The target is a DUF2746 domain-containing protein.

Target sequence: MEWEAMIAVVSAISGIALGWLGRARTVKEDMTKEVEAGATLQTDVEYIKRGVDDIKVDLRMQGQRVDGLSERVTRVEESTKQAHKRLDKLEEK

Starting minibinder sequence: SESDEKFSRETEEVLEDFDKWLEEAEKAAESGDPIEALKEILKIIDLILDAKEVTLNYIEDNIDKLEVDVRPVLRYERQKLEIMRKELAQ

Computed backbone of the complex, before any changes:
């Protein structure tokens, strides 16, 4: 398993954040020009929900991957401890 | 591991905060208060940056386990994060 997937998630989050920072600046400018912002902002909230949902999916997938790796490492550690116990017993009188 | 548990905990905190602030943004937009709705959207963007930082911190906590030296990529992504946080504070 390569850590490239986690870096890809970081890059995707950056793109979403940059897009929304630009959008927020545009909305702020429109509001100072007396543009009707109410309906536009409700649409913007719906779109940011979708972007957030993508981030939530990515984070949950990485969390599941991390949990699986930790379980495998724990299993190897227990097997190693069991092997050492057996070797120690064999060396006893 | 400690870093795995930290990543899971911090991720769950961000996910819970997303749900909270999305609900507040929907309320503000529905009430026709565009200034308040924009403020709530800015809070959601801040949480998106928190999600990025949580992931970056996890990679850095485990950097010695990686076969590829990703330090230059991590520095670049931290620089972008700092710039975005500064823009958000304006």
């Amino acid at each position: 398993m390569e850590w490239e997937a986690m870096i890809a998630v970081v890059s995707a989050i950056s793109g979403i954040a940059l897009g929304w920072l630009g959008r927020a600046r545009t909305v702020k400018e429109d509001m100072t020009k007396e543009v009707e912002a109410g309906a536009t902002l409700q649409t913007d909230v719906e779109y940011i929900k979708r972007g957030v949902d993508d981030i939530k999916v990515d984070l949950r997938m990485q969390g599941q991957r991390v949990d699986g790796l930790s379980e495998r490492v724990t299993r190897v550690e227990e097997s190693t401890k069991q092997a050492h116990k057996r070797l120690d017993k064999l060396e006893e009188k | 591991s400690e870093s795995d548990e930290k990543f899971s905990r911090e991720t769950e905190e961000v996910l819970e905060d997303f749900d909270k602030w999305l609900e507040e943004a929907e309320k503000a937009a529905e009430s026709g208060d565009p200034i308040e709705a924009l403020k709530e959207i800015l809070k959601i963007i801040d949480l998106i940056l928190d999600a990025k930082e949580v992931t970056l911190n996890y990679i850095e906590d485990n950097i010695d386990k990686l076969e590829v030296d990703v330090r230059p990529v991590l520095r670049y992504e931290r620089q972008k994060l700092e710039i975005m946080r500064k823009e958000l504070a304006q």

All structures and binding effects described here are computed predictions, not measurements.

The first variant changes binder methionine 84 to lysine. In the starting design, this third-helix methionine rests against the target's Ser14, Ala17, Leu18 and Leu21. Does the substitution make the binder stickier to the target?

Prediction: No, far less sticky. The variant has no reliably modelled position on the target, probably because a charge is poorly tolerated on this largely nonpolar patch. The starting design remains the parent, the best design so far.

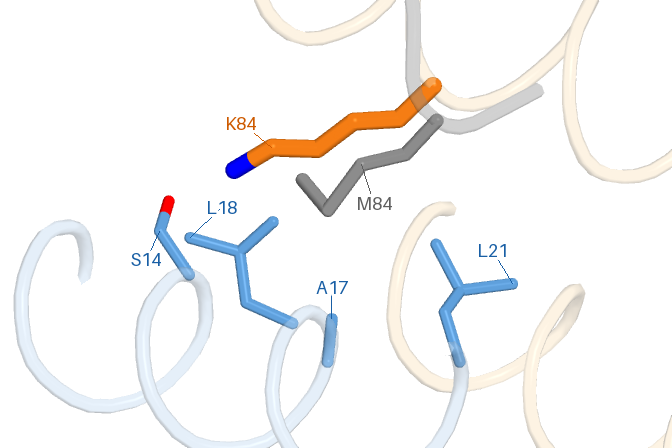
Binder methionine 84 (gray) to lysine (orange), with target Ser14, Ala17, Leu18 and Leu21 (blue). In every panel, a dashed line is a polar contact in that particular model; only those that persist from model to model count as bonds in the text.

In the binder's second helix, Ile59 touches target Met6. Up, down or flat: how does changing isoleucine 59 to leucine affect binding?

Prediction: Up. Leucine keeps Met6 and also reaches the target's Trp3 and Ile7, although binder Leu56 loses touch with target Val10. Leucine may fit this hydrophobic cluster a little more comfortably. This variant becomes the parent.

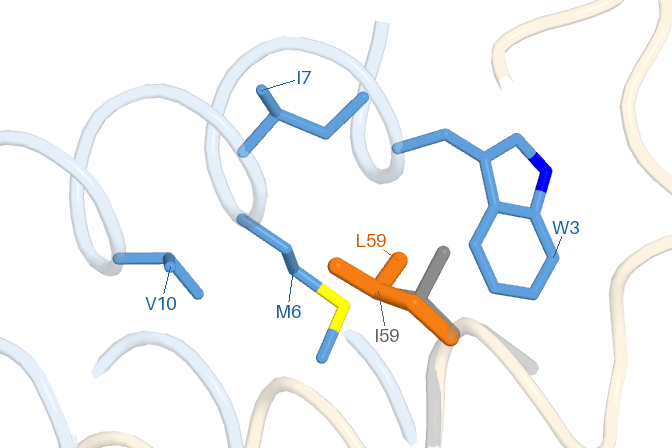
Binder isoleucine 59 to leucine, with target Trp3, Met6, Ile7 and Val10.

Next door, binder Tyr58 lies against the target's Trp3, Met6 and Val66. Does changing tyrosine 58 to aspartate favour or disfavour binding?

Prediction: It strongly disfavours binding, and no dependable complex emerges. A short, charged side chain presumably cannot replace a ring that covers three nonpolar residues. Tyrosine stays.

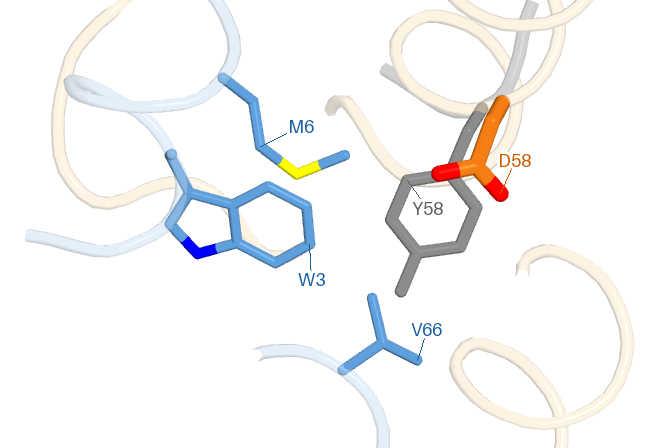
Binder tyrosine 58 to aspartate, overlaid on the parent's pose, with target Trp3, Met6 and Val66.

Binder Thr55, also in the second helix, contacts target Val10. Does changing threonine 55 to isoleucine make the binder stickier?

Prediction: Yes, stickier. Isoleucine meets the target's Met6, Val9, Val10 and Leu59. Trading a hydroxyl for more hydrocarbon probably fills this oily space better. Other contacts shift too: binder Ser8 gains a hydrogen bond to target Asp67, while binder Tyr58 leaves target Trp3 and binder Leu59 leaves target Ile7. This variant is the new parent.

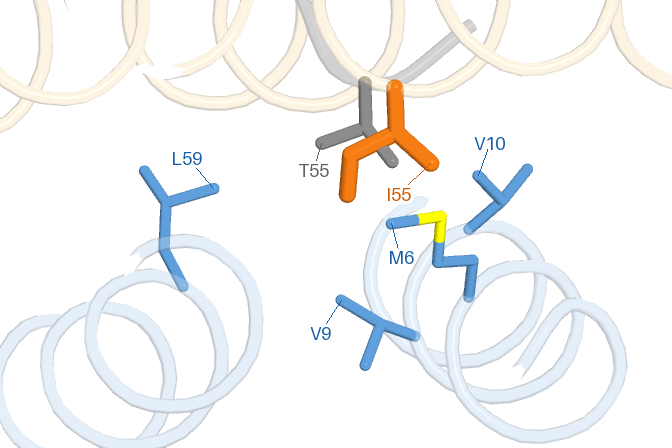
Binder threonine 55 to isoleucine, with target Met6, Val9, Val10 and Leu59.

In the binder's first helix, Phe7 sits against the target's Met6, Gln62, Gly63 and Val66. Does changing phenylalanine 7 to leucine send binding up, send it down or leave it flat?

Prediction: Sharply down, with no trustworthy placement of the binder. Hydrophobicity alone seems insufficient here. Glycine leaves an open patch on the target helix, which a broad ring may cover better than leucine can. Phenylalanine is kept.

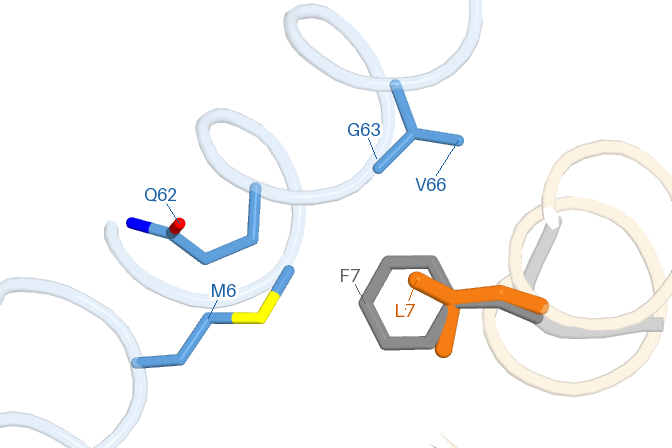
Binder phenylalanine 7 to leucine, overlaid on the parent's pose, with target Met6, Gln62, Gly63 and Val66.

Binder Glu77, in the third helix, touches target Val10 and hydrogen-bonds to target Ser14. Is binding favoured or disfavoured by changing glutamate 77 to serine?

Prediction: It is heavily disfavoured. Serine only grazes Val10, and the hydrogen bond disappears. Although polar, it is probably too short to bridge the gap that glutamate spans. The parent stands.

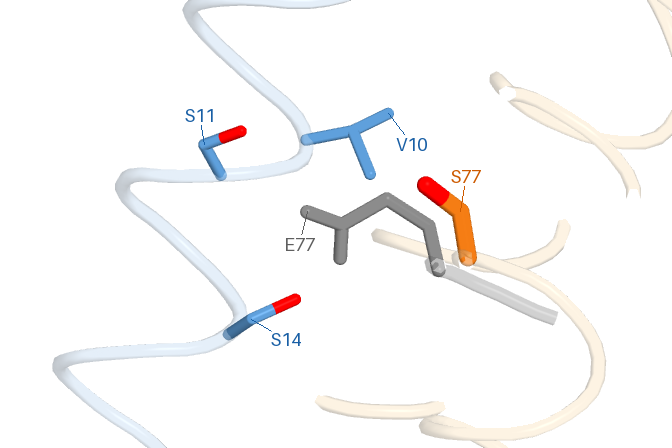
Binder glutamate 77 to serine, with target Val10, Ser11 and Ser14.

The parent's Leu59 now contacts the target's Trp3 and Met6. Does changing leucine 59 to arginine give a stickier binder?

Prediction: No, a much less sticky one, whose position on the target is uncertain. The likely cause is a long, charged side chain pushed into a hydrophobic cluster, where it would shed water without a good polar partner. Leucine stays.

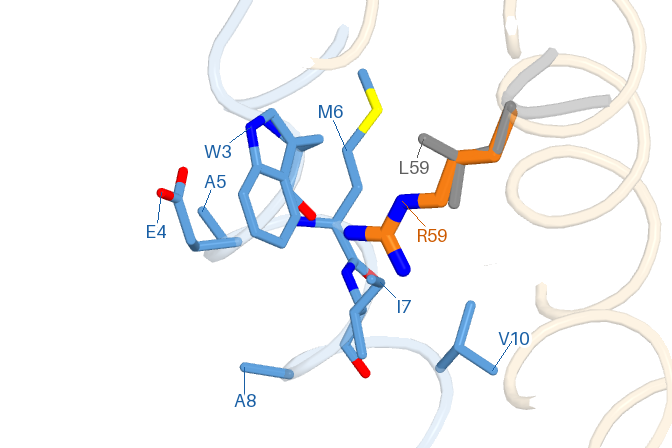
Binder leucine 59 to arginine, overlaid on the parent's pose, with nearby target residues including Trp3, Met6, Ile7 and Val10.

Another variant changes the same binder residue beside target Trp3 and Met6, this time leucine 59 to phenylalanine. Is binding up, down or flat?

Prediction: Far down. The ring touches the target's Trp3, Met6 and Ile7, but binder Leu66 loses Trp3, binder Val70 loses Ile7 and binder Lys52 loses target Ile13. Binder Glu26 also comes close to the like-charged target Glu46. The bulkier ring appears to displace its neighbours, so the parent keeps leucine.

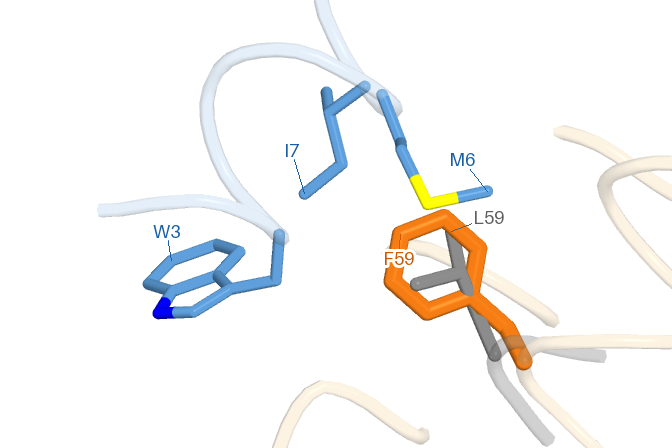
Binder leucine 59 to phenylalanine, with target Trp3, Met6 and Ile7.

Binder Ser8, in the first helix, hydrogen-bonds to target Asp67. Does changing serine 8 to glycine favour or disfavour binding?

Prediction: It does neither appreciably. Glycine makes no lasting contact with the target, while binder Ala29 picks up target Val45. The lost hydrogen bond seems to be worth little, perhaps because water can substitute for it. Serine is retained.

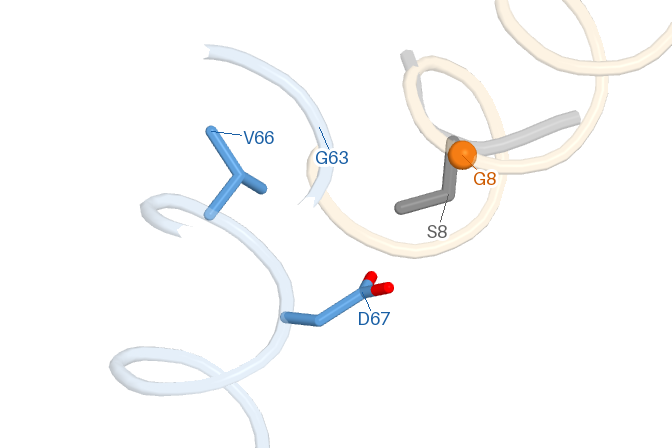
Binder serine 8 to glycine, with target Gly63, Val66 and Asp67.

In the second helix, binder Ile41 touches target Ile48. Is the binder stickier after changing isoleucine 41 to tyrosine?

Prediction: No, less sticky. Tyrosine reaches the target's Trp20, Arg23, Ala24, Val27, Leu41, Asp44 and Ile48, and hydrogen-bonds to Asp44. However, binder Leu38 loses target Ala24 and binder Met84 loses target Ser14. Accommodating the ring may cost more than its extra contacts repay. Isoleucine stays.

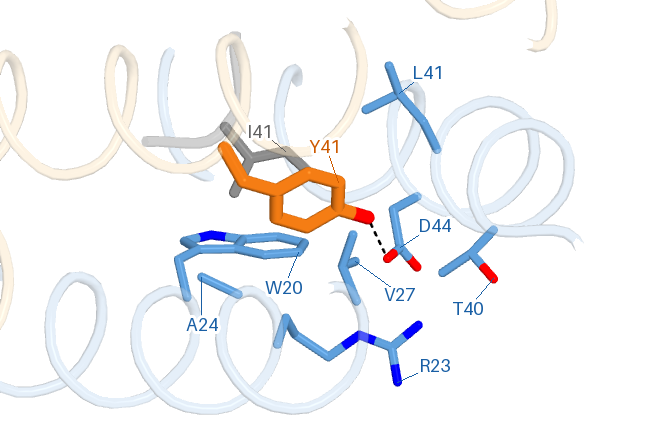
Binder isoleucine 41 to tyrosine, with target residues including Trp20, Arg23, Ala24, Val27, Leu41 and Asp44.

Binder Lys80, in the third helix, only brushes target Ser14. Up, down or flat: what does changing lysine 80 to valine do to binding?

Prediction: Down. Valine finds no consistent target partner, while binder Lys52 loses target Ile13 and binder Met84 loses target Ala17. Valine branches close to the backbone and suits helices less well than lysine, which might unsettle these neighbours. The parent is unchanged.

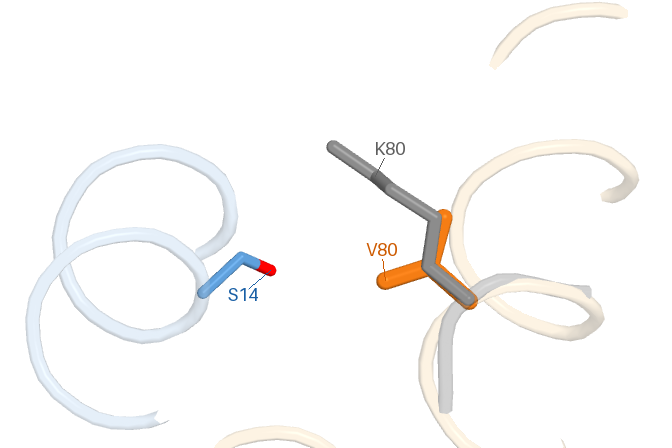
Binder lysine 80 to valine, with target Ser14.

At the same binder position, just within reach of target Ser14, does changing lysine 80 to isoleucine favour or disfavour binding?

Prediction: It greatly disfavours binding. Isoleucine does not engage the target either. Binder Lys52 again loses target Ile13, and binder Ile48 loses target Ala17. Both branched, nonpolar replacements suggest that lysine has an indirect supporting role, though the contacts do not explain why isoleucine costs more. Lysine stays.

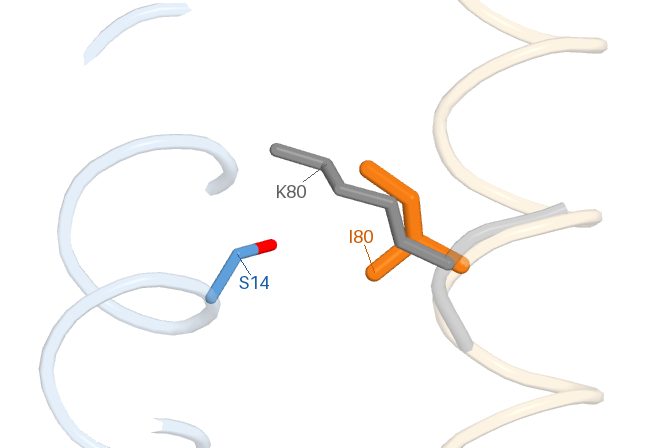
Binder lysine 80 to isoleucine, with target Ser14.

Binder Leu66, in the loop between the second and third helices, leans on target Trp3. Does changing leucine 66 to phenylalanine make the binder stickier?

Prediction: No, about equally sticky. Phenylalanine touches the same tryptophan and adds no new partner, so either hydrophobic side chain seems adequate here. The parent keeps leucine.

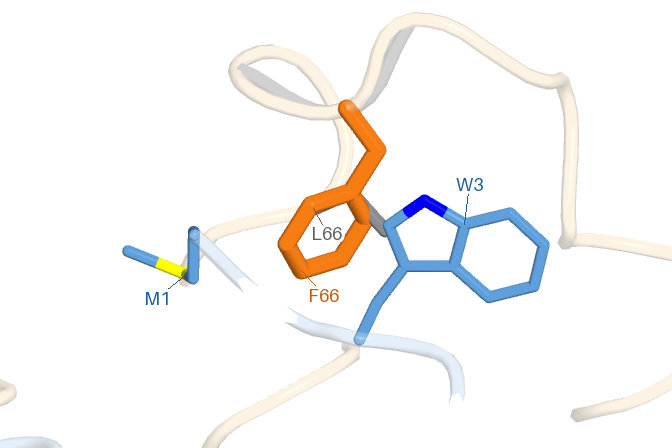
Binder leucine 66 to phenylalanine, with target Met1 and Trp3.

Near the start of the second helix, binder Leu38 contacts the target's Ala24 and Lys28. Is binding up, down or flat after changing leucine 38 to tyrosine?

Prediction: Up. Tyrosine keeps both partners and extends to the target's Val27 and Met31, while binder Ile41 regains target Val45. The ring probably covers more of this helix face, including the hydrocarbon stretch of Lys28. This variant becomes the parent.

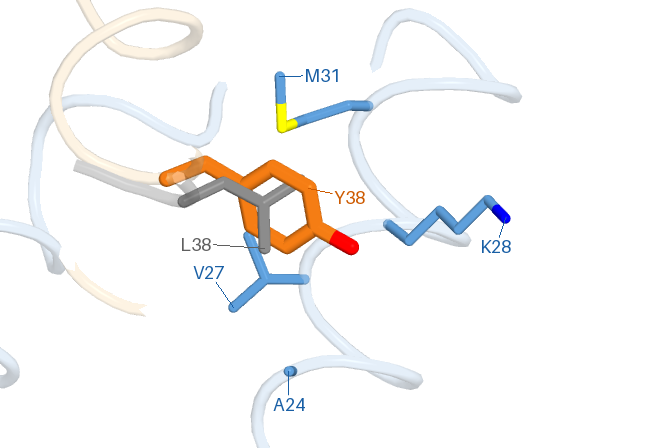
Binder leucine 38 to tyrosine, with target Ala24, Val27, Lys28 and Met31.

Binder Tyr58 now rests against the target's Met6 and Val66. Does changing tyrosine 58 to phenylalanine favour or disfavour binding?

Prediction: It disfavours binding. The ring keeps both partners and adds target Met1, while far away binder Gln90 loses a backbone hydrogen bond to target Lys28. The missing hydroxyl evidently matters to the prediction, but the local contacts do not show why. Tyrosine is retained.

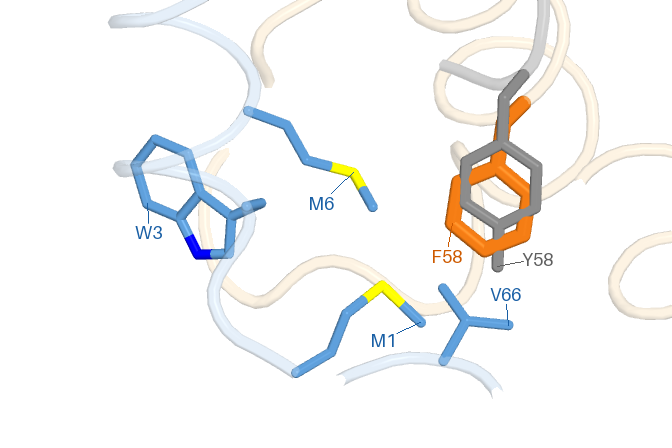
Binder tyrosine 58 to phenylalanine, with target Met1, Trp3, Met6 and Val66.

Binder Leu59 still touches the target's Trp3 and Met6. Does changing leucine 59 to valine make the binder stickier?

Prediction: No, about as sticky as before. Valine holds only Met6, and target Ile7 passes from binder Val70 to binder Val73. The site seems to tolerate a smaller aliphatic residue far better than a ring or a charge. Since valine matches leucine without reaching Trp3, that contact is a doubtful explanation for leucine's earlier edge over isoleucine. Leucine stays.

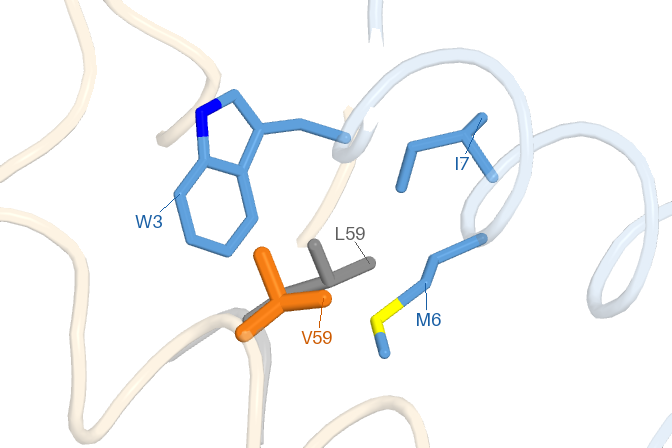
Binder leucine 59 to valine, with target Trp3, Met6 and Ile7.

At the start of the second helix, binder Ile35 touches target Met31. Up, down or flat: how does changing isoleucine 35 to alanine affect binding?

Prediction: Flat. Alanine scarcely reaches Met31, so this peripheral contact seems dispensable, perhaps because binder Tyr38 also covers that methionine. The parent stands.

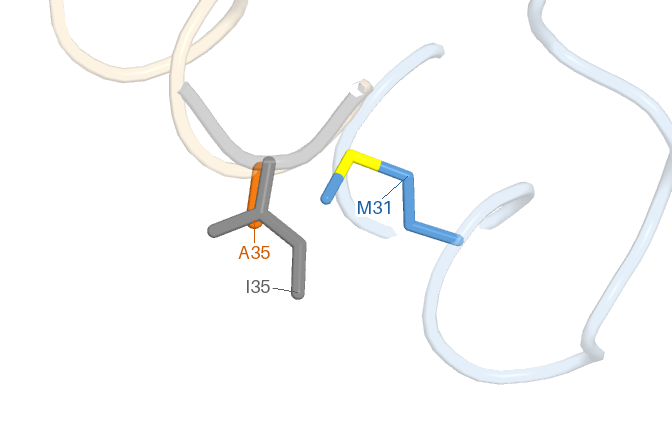
Binder isoleucine 35 to alanine, with target Met31.

Binder Tyr38 spans the target's Ala24, Val27, Lys28 and Met31. Is binding favoured or disfavoured by changing tyrosine 38 to valine?

Prediction: It is strongly disfavoured. Valine keeps Val27 and Lys28 but gives up Ala24 and Met31, and binder Ile48 loses target Val52. Tyrosine outperforms both leucine and valine, suggesting that this surface rewards length and breadth. Tyrosine stays.

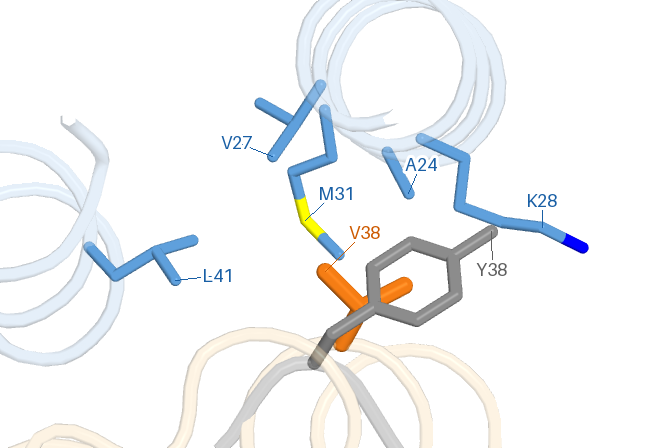
Binder tyrosine 38 to valine, with target Ala24, Val27, Lys28, Met31 and Leu41.

At the end of the first helix, binder Glu30 makes only glancing contact with target Gln42. Does changing glutamate 30 to aspartate make the binder stickier?

Prediction: No, about equally sticky. Aspartate forms a hydrogen bond to Gln42, but at the rim of the interface such a bond probably competes with water and gains little. Glutamate is kept.

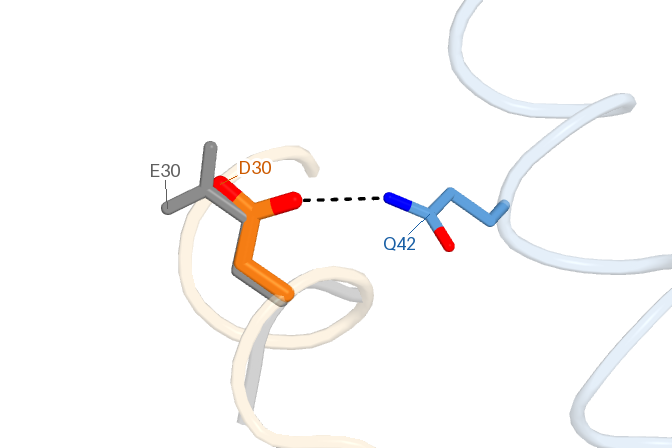
Binder glutamate 30 to aspartate, with target Gln42.

The best design carries three substitutions: leucine 38 to tyrosine, threonine 55 to isoleucine and isoleucine 59 to leucine. It is predicted to bind far better than the starting design, and its interface is modelled with confidence.

Final sequence: SESDEKFSRETEEVLEDFDKWLEEAEKAAESGDPIEAYKEILKIIDLILDAKEVILNYLEDNIDKLEVDVRPVLRYERQKLEIMRKELAQ

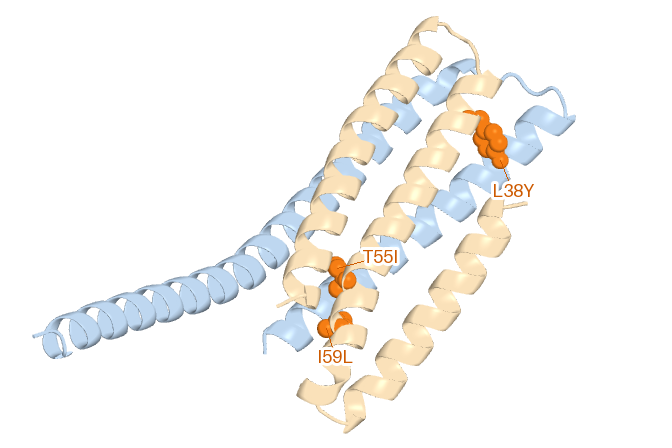
The final complex, with the target pale blue, the binder pale orange and the side chains that differ from the start as orange spheres.

For this target, the predictions favour hydrophobic side chains sized to each site. Around the target's Trp3, Met6, Val10 and Val66, they favour phenylalanine at binder position 7, isoleucine at 55, tyrosine at 58, and leucine or valine at 59. Further along, binder Met84 suits the patch around target Ala17, Leu18 and Leu21, and a broad tyrosine at binder position 38 suits the face from target Ala24 to Met31. Binder Leu15, Phe18, Leu22, Ile45 and Ile48 also line the modelled interface, though no variant tests them.

Among the binder's polar residues, the predictions favour keeping Glu77, which reaches target Ser14, and Lys80 beside it. The modelled salt bridges from binder Asp19, Glu26 and Glu87 to target Lys56, Lys49 and Arg25, respectively, are untested. Binder positions 8, 30, 35 and 66 tolerate the substitutions tried.

The predictions argue against charges at binder positions 58, 59 and 84, the larger rings tried at 41 and 59, smaller side chains at 7, 38 and 77, branched nonpolar residues at 80, and removing the hydroxyl at 58. They favour added contact where it fits without dislodging the neighbouring side chains.